Nanobody variants against a gammaproteobacterial ankyrin repeat domain-containing protein

Target sequence: MTEEFRLLIERGDVEGIRSALAREPVLANRTIRWFLNQENESDPLHFVSDCVGHGWLTNGNEGAIAEALLAHGAAIEGAGDRESPLIASASLSAETVSKVLVEAGAELEATSIFGARALHWAAWVGTPSTVELLVAHNADIEARCSEFGASPLFWAVHGYGPDGPTPKKDQVGVVRVLIGAGASVDTMNKHGLSALELSKHCQNGDMYELLRQSCA

Starting nanobody sequence: QVQLVESGGGLVQAGDSLRVSCAGSGFKTPILESGWFRQAPGKEREFVASINFLGRIKYADSVRGRFTISRDNAESMMYLQMNSLKPEDTAVYYCAARLLLLGVRRPSGDYDYWGQGTQVTVSS

Predicted starting complex, target first:
């Protein structure tokens, strides 16, 4: 039952999921328990992105699964007692899930650990299409996380740098999108460090040059 | 598959230095935090040091000033430099990684992957 539904999501079996939801719609919001070195719990809409992030779901069906869950009454914000499905999809680079959620009206300014929003996470992991989508839906491009007082632009530069995720995706493309939308390169975090200053620590200087050229 | 493999353990004298290493592979999700833990015979595993994805470092009080955590993300390596070793530092040392899995409930612990451990023995 619940284990069977979990496996359908892990395998990306859209038709199996639709059939299960048609028979038992309550599955759309039933907590999924899964094991990885310890017991873990996720809402179904959140779990789609967890499967992408772990590399279990690789067939490209995650967007269609998210649509099927929403169509059968999955709560777009999950249970509401922790990070949202949009935060999960943004931070785990599940781009088609992010698209489905944003277009379905997911809350863009909900915060997560560090006071970070979906836009911070999408910027850090380097997914320009998700950043464009969020900006097009009026996400606050100057929102400051609570941990460092840092903007999404700062998060993109950090993600490109030596302490960011590996392998890199496209943090340079994210920076171009944010600058094009009017993001400030000079805004300082809580420690007096701007995205421009941080970029000086990137290995090849291309991020620094990109940011420097946007200074008028 | 995700793997964490410790190395560099051994037998040393009190006052010596030792460097242990942790090699990571197979990660599909960014790492939120990496850490070192240790477990002496008959005792519970205890925290030693950690470094998060933003570069913030924490140490247990018992090792502060003597141990240094560092990492090399390009080589997927984490290190623990242990100076001024004491017999009380004798333990199996484990590296651990917490994945970037936001909003997932973890009722029993915070770290997702653990290495098999490397033995450090400090004799008098």
């Amino acid at each position: 039952m619940t284990e069977e539904f979990r496996l359908l999501i892990e395998r990306g079996d859209v038709e199996g999921i639709r059939s299960a939801l048609a028979r038992e719609p309550v599955l759309a919001n039933r907590t999924i328990r899964w094991f990885l070195n310890q017991e873990n719990e996720s809402d179904p809409l959140h779990f789609v992105s967890d499967c992408v992030g772990h590399g279990w779901l690789t067939n490209g069906n995650e967007g269609a699964i998210a649509e099927a869950l929403l169509a059968h009454g999955a709560a777009i914000e999950g249970a509401g007692d922790r990070e949202s499905p949009l935060i999960a999809s943004a931070s785990l680079s599940a781009e088609t899930v992010s698209k489905v959620l944003v277009e379905a009206g997911a809350e863009l300014e909900a915060t997560s650990i560090f006071g970070a929003r979906a836009l911070h996470w999408a910027a850090w992991v380097g997914t320009p299409s998700t950043v464009e989508l969020l900006v097009a839906h009026n996400a606050d491009i100057e929102a400051r996380c609570s941990e460092f007082g840092a903007s999404p632009l700062f998060w993109a530069v950090h993600g490109y740098g030596p302490d960011g995720p590996t392998p890199k995706k496209d943090q340079v493309g994210v920076v171009r999108v944010l600058i094009g939308a009017g993001a400030s390169v000079d805004t300082m975090n809580k420690h007096g460090l701007s995205a421009l200053e941080l970029s000086k620590h990137c290995q090849n200087g291309d991020m620094y040059e990109l940011l420097r050229q946007s200074c008028a | 598959q995700v793997q964490l493999v410790e190395s560099g353990g051994g037998l040393v004298q009190a006052g010596d230095s030792l460097r242990v290493s942790c090699a990571g592979s197979g990660f599909k999700t960014p790492i939120l935090e990496s850490g070192w833990f240790r477990q002496a015979p008959g005792k519970e595993r205890e925290f030693v040091a950690s470094i998060n994805f933003l570069g913030r470092i924490k140490y247990a009080d018992s090792v502060r000033g003597r141990f240094t955590i560092s990492r090399d993300n390009a080589e997927s390596m984490m290190y623990l430099q242990m100076n001024s070793l004491k017999p009380e530092d004798t333990a199996v040392y484990y590296c651990a990684a917490r994945l970037l899995l936001l909003g997932v409930r973890r009722p029993s612990g915070d770290y997702d992957y653990w290495g098999q451990g490397t033995q450090v023995t400090v004799s008098s």

The target site joined a largely hydrophobic surface, including Phe114, Trp121 and Trp124, to a more polar stretch of strand and loop from Trp34 to Ser42. Numbering is sequential along each chain, without an antibody scheme, and all mutations are in the binder. Every structure and effect below was computationally predicted, and none was measured.

The CDR3 mutation p.Pro107Leu was evaluated for its effect on binding, and the prediction was favorable. Proline had only grazed target Glu39. Leucine lay against target Glu39 and Glu41, and its backbone hydrogen-bonded to Gln38 and the Glu39 backbone. Binder Ser108 also engaged target Gln38. Proline lacks an amide hydrogen, so replacing it probably helped the loop pair with the target strand. This variant became the incumbent.

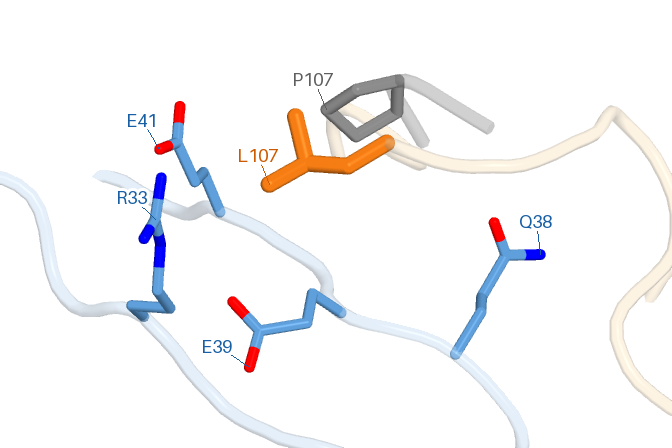
The p.Pro107Leu site, with the old side chain gray, the new one orange, and target Gln38, Glu39 and Glu41 blue. Only one of the repeated predictions is pictured each time, with dashes for its possible hydrogen bonds; a bond that most other predictions lack is treated as absent in the text.

The sequence containing p.Phe53His and p.Leu107Gln was predicted to bind far more loosely and was dropped. In CDR2, Phe53 had rested among target Phe114, Trp121, Trp124 and Trp155. The variant could not be placed reliably. Both mutations made hydrophobic contact residues more polar, and either could have been responsible.

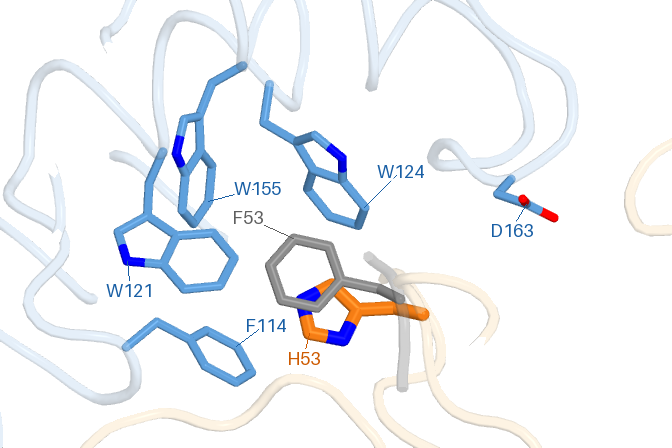
The p.Phe53His site with target Phe114, Trp121, Trp124 and Trp155.

For the p.Tyr113Arg variant, modelled binding was far weaker than the incumbent's, and it was set aside. Tyr113, at the end of CDR3, had leaned on target Leu36. A charged arginine plausibly suited that nonpolar neighbor poorly, although no dependable complex emerged to show this.

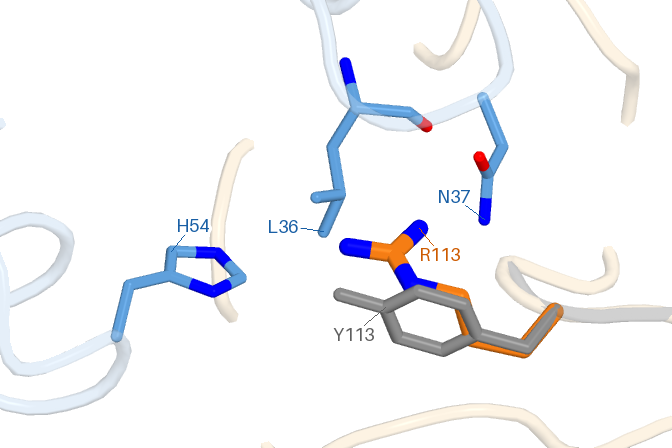
The p.Tyr113Arg variant overlaid on the incumbent's pose, with target Leu36, Asn37 and His54.

With p.Arg105His in CDR3, predicted affinity stayed about where it was, and the incumbent was retained. Arginine's salt bridge to target Glu41 became a hydrogen bond from histidine, while their backbone pairing with Glu41 was the same. That pairing may have mattered more than the charge, though contacts also shifted elsewhere.

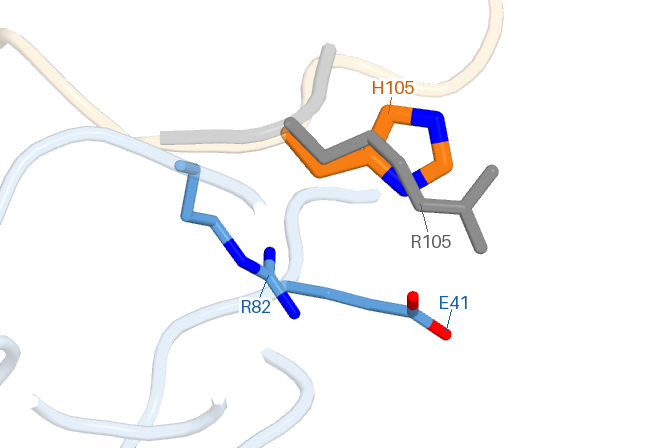
The p.Arg105His site with target Glu41 and Arg82.

As for p.Leu102Met with p.Asp112Gln, both in CDR3, the binder was expected to hold the target far more loosely, and neither was kept. Leu102 had nestled against target Glu83, Ile87 and Trp121, and the Asp112 backbone had bonded to target Asn37. Flexible methionine may have fitted less well than branched leucine, but the variant's placement was uncertain and the two effects were inseparable.

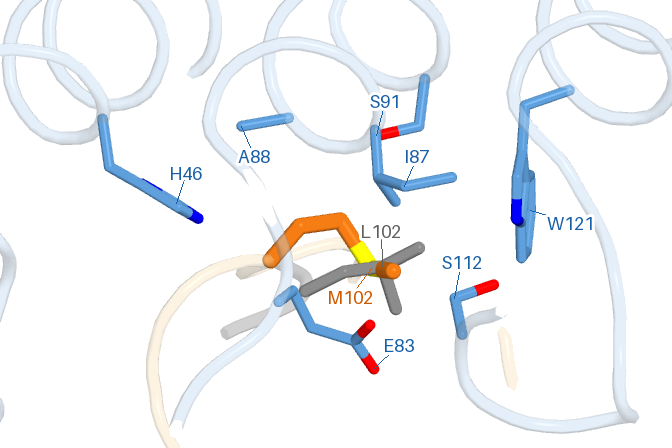
The p.Leu102Met site with target His46, Glu83, Ile87 and Trp121.

Together, p.Ile31Leu and p.Leu107Asn appeared to impair predicted binding severely and were discarded. Ile31 in CDR1 had no stable target contact, whereas Leu107 had lain along the target strand. No reliable arrangement was found. As with glutamine earlier, a polar residue at 107 may have cost packing, though an effect on CDR1 shape remained possible.

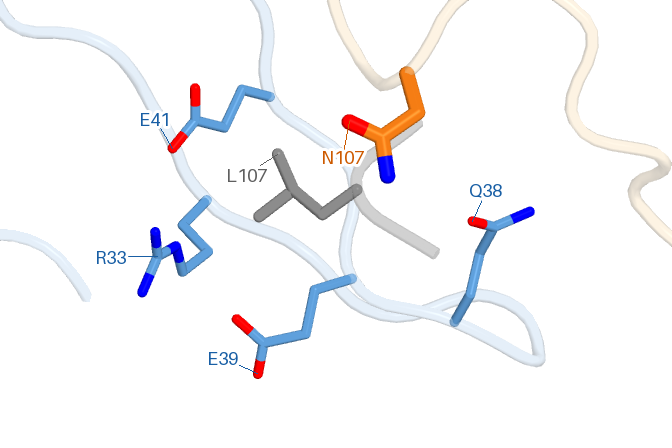
The p.Leu107Asn site overlaid on the incumbent's pose, with target Gln38, Glu39 and Glu41.

The CDR3 pair p.Leu100Tyr and p.Gly103Thr was evaluated, and the computed call was strongly unfavorable, so the incumbent stood. Leu100 had fitted against target Ser91, Trp121 and Trp124, and the Gly103 backbone had hydrogen-bonded to target Glu83. Both replacements added bulk, suggesting crowding, but the modelled complex was too uncertain to confirm it.

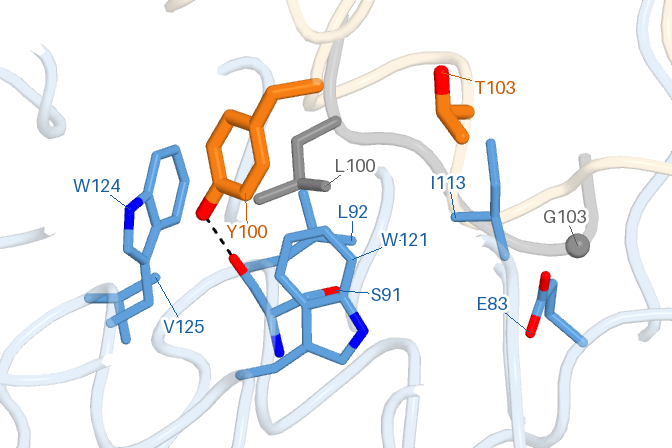
The p.Leu100Tyr and p.Gly103Thr sites with target Glu83, Ser91, Trp121 and Trp124.

The sequence containing p.Thr29Val and p.Ser108Asp was predicted to bind more tightly and became the incumbent. In CDR1, Thr29 had hydrogen-bonded to the backbone of target Gly53. Valine, similar in size but nonpolar, instead settled against target Gly53, His54 and Leu92. Asp108 kept serine's contacts with target Gln38. The contacts thus pointed toward valine, although it was not tested alone.

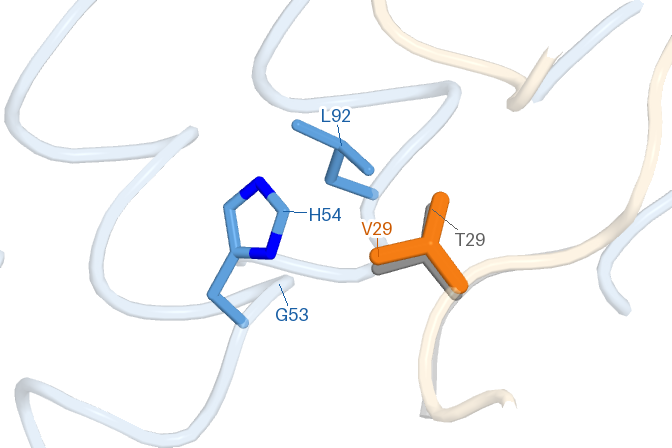
The p.Thr29Val site with target Gly53, His54 and Leu92.

For the variant with p.Val104Phe and p.Arg106Ser in CDR3, computed binding was far weaker than the incumbent's, and it was dropped. Val104 had sat against target Trp34 and Asn40, but phenylalanine met Arg82 instead. Serine lost arginine's contact with target Gln38. The binder also shifted, losing contacts from its Val29, Leu100 and Leu101, perhaps because the ring did not fit valine's space.

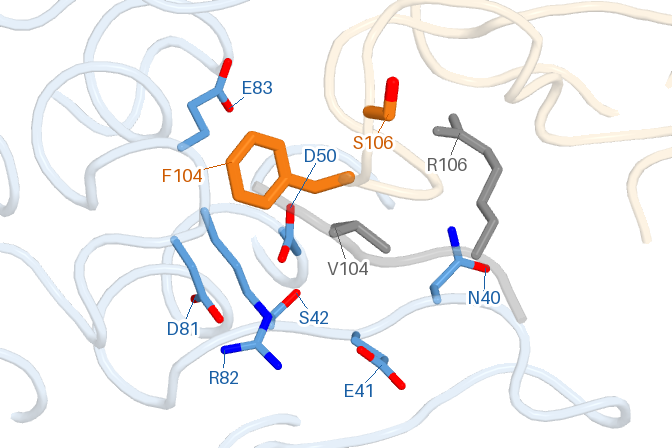
The p.Val104Phe and p.Arg106Ser sites with target Asn40, Glu41 and Arg82.

With p.Lys28Gly and p.Leu100Lys, predicted affinity fell sharply, and neither was carried forward. Position 28 in CDR1 only brushed the target before and after. Lys100 formed a salt bridge with target Glu83 but gave up Trp124, while binder Leu102 lost its packing against target Glu83 and Ile87. The new charge pair apparently did not compensate for the disturbed hydrophobic cluster, though glycine may also have loosened CDR1.

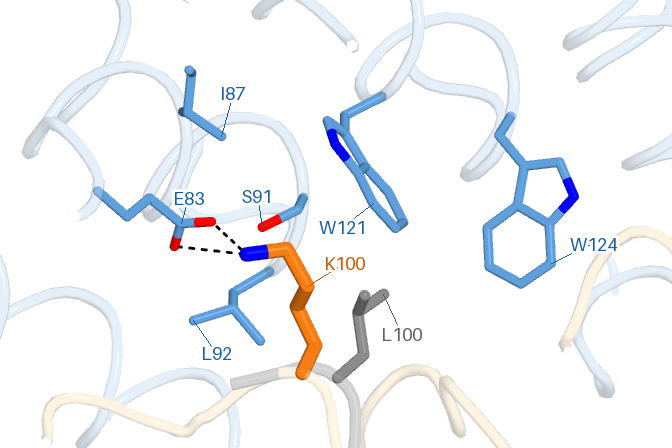
The p.Leu100Lys site with target Glu83, Ile87, Trp121 and Trp124.

As for p.Gly103Thr with p.Leu107Val, modelled binding was far looser, and the incumbent stayed. Gly103 had lain close to target Glu41, His46, Arg82 and Glu83, probably leaving little room for threonine. Valine also shortened the side chain facing the target strand. Without a trustworthy complex, neither explanation could be checked.

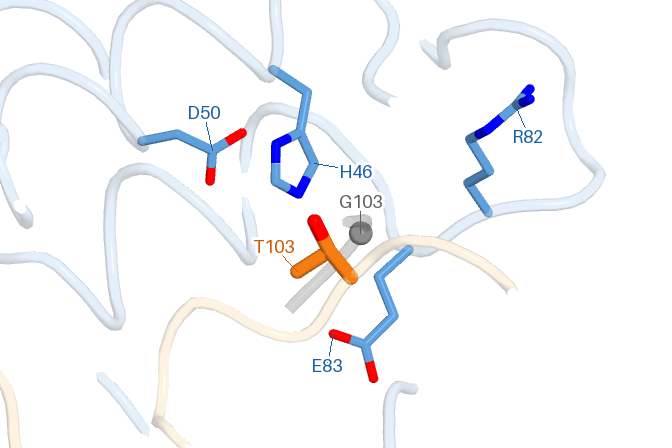
The p.Gly103Thr site with target His46, Asp50, Arg82 and Glu83.

Combining p.Leu102Gly and p.Gly103Trp appeared to impair computed binding greatly, and both were discarded. Glycine gave up leucine's contacts with target Glu83, Ile87, Ser91 and Trp121, while tryptophan reached Ile113. Binder Arg105 also lost its backbone pairing with target Glu41, suggesting that moving the bulk along by one position distorted the loop.

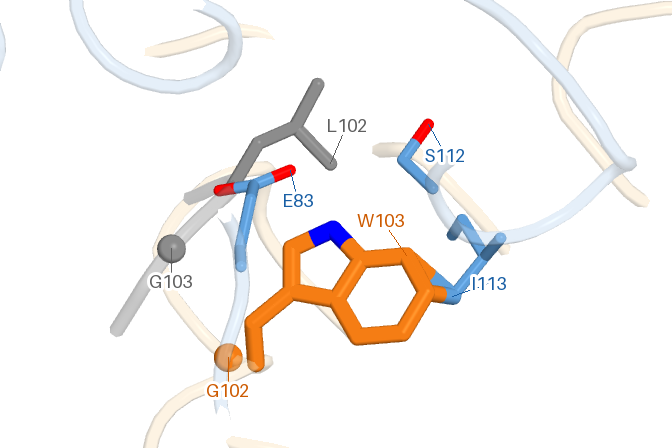
The p.Leu102Gly and p.Gly103Trp sites with target Glu83, Ser112 and Ile113, the old binder overlaid on the new pose.

The pair p.Asn52Gly and p.Asp108Ser was evaluated, and the prediction was favorable, making it the incumbent. In CDR2, glycine gave up a faint contact with target Phe114, and the restored Ser108 met target Gln38 as aspartate had. Binder Phe53 gained target Phe148, while framework Arg71 lost its salt bridge to target Asp163. These contacts did not clearly explain the gain.

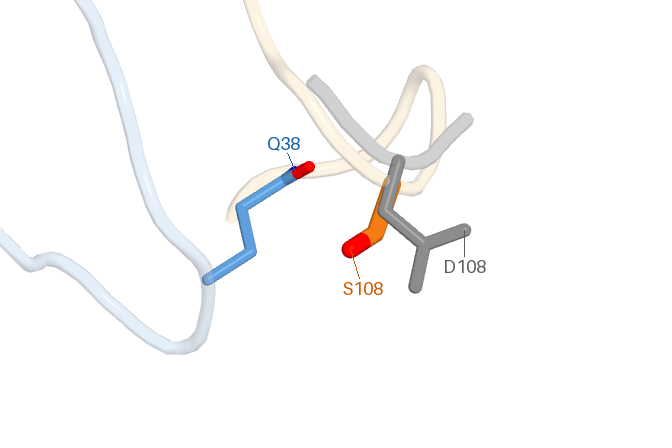
The p.Asp108Ser site with target Gln38.

The sequence containing p.Gly52Asn and p.Phe53Leu was predicted to bind more tightly and replaced the incumbent. The restored Asn52 rested on target Phe114. Leu53 kept target Trp121 and Trp124 but relinquished Phe114, Phe148 and Trp155, while binder Leu54 gained target Phe114, Glu147 and Trp155 and lost His158. The smaller residue at 53 may have let CDR2 resettle across the aromatic surface, though neither mutation was isolated.

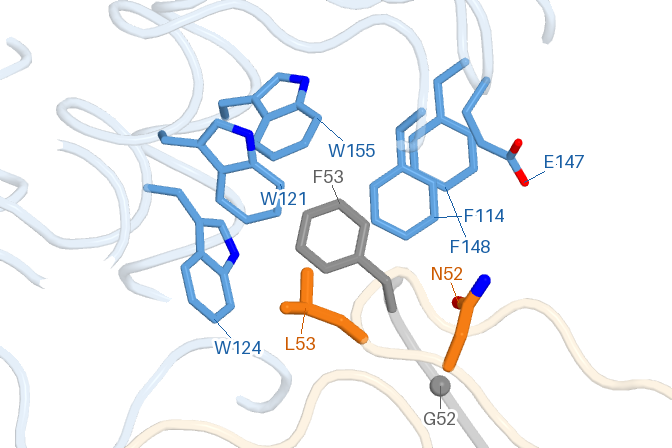
The p.Gly52Asn and p.Phe53Leu sites with target Phe114, Trp121, Trp124 and Trp155.

For the variant with p.Leu102Pro and p.Arg105Lys, predicted binding was weaker than the incumbent's, and it was not kept. Proline, unable to donate a backbone hydrogen bond, lost leucine's bond to target His46 and traded Trp121 for Ala88. Lysine kept the backbone pairing with target Glu41 but lost the salt bridge and lay against Arg82. Either change could have contributed.

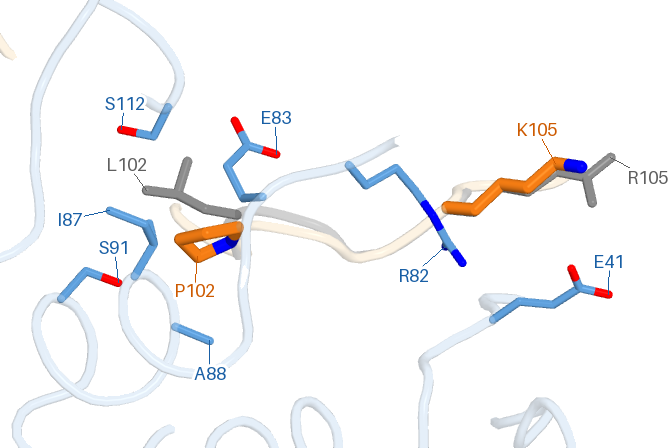
The p.Leu102Pro and p.Arg105Lys sites with target Glu41, Arg82, Glu83, Ile87 and Ala88.

The best design overall differed from the start by p.Thr29Val, p.Phe53Leu and p.Pro107Leu. It was predicted to bind far better, with a confidently modelled interface.

Final sequence: QVQLVESGGGLVQAGDSLRVSCAGSGFKVPILESGWFRQAPGKEREFVASINLLGRIKYADSVRGRFTISRDNAESMMYLQMNSLKPEDTAVYYCAARLLLLGVRRLSGDYDYWGQGTQVTVSS

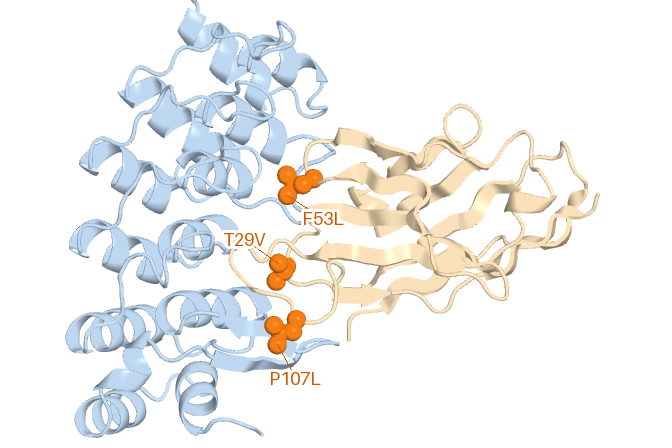
The final complex, with the target pale blue, the binder pale orange and side chains differing from the start as orange spheres.

Overall, the predictions favored aliphatic side chains on the target's hydrophobic surface: binder Val29 by target Leu92, binder Leu53, Leu100 and Leu102 around target Trp121, and binder Leu54 by target Phe148 and Trp155. Along target Asn37 to Glu41, they favored CDR3 backbone hydrogen bonds, with leucine rather than proline at 107 and either arginine or histidine at 105. They also favored keeping binder Tyr113 over arginine beside target Leu36. On the less certain evidence of paired mutations, the binder changes to avoid were added bulk at 103 or 104, tyrosine or lysine at 100, replacement of Leu102, histidine at 53, and polar or shorter side chains at 107.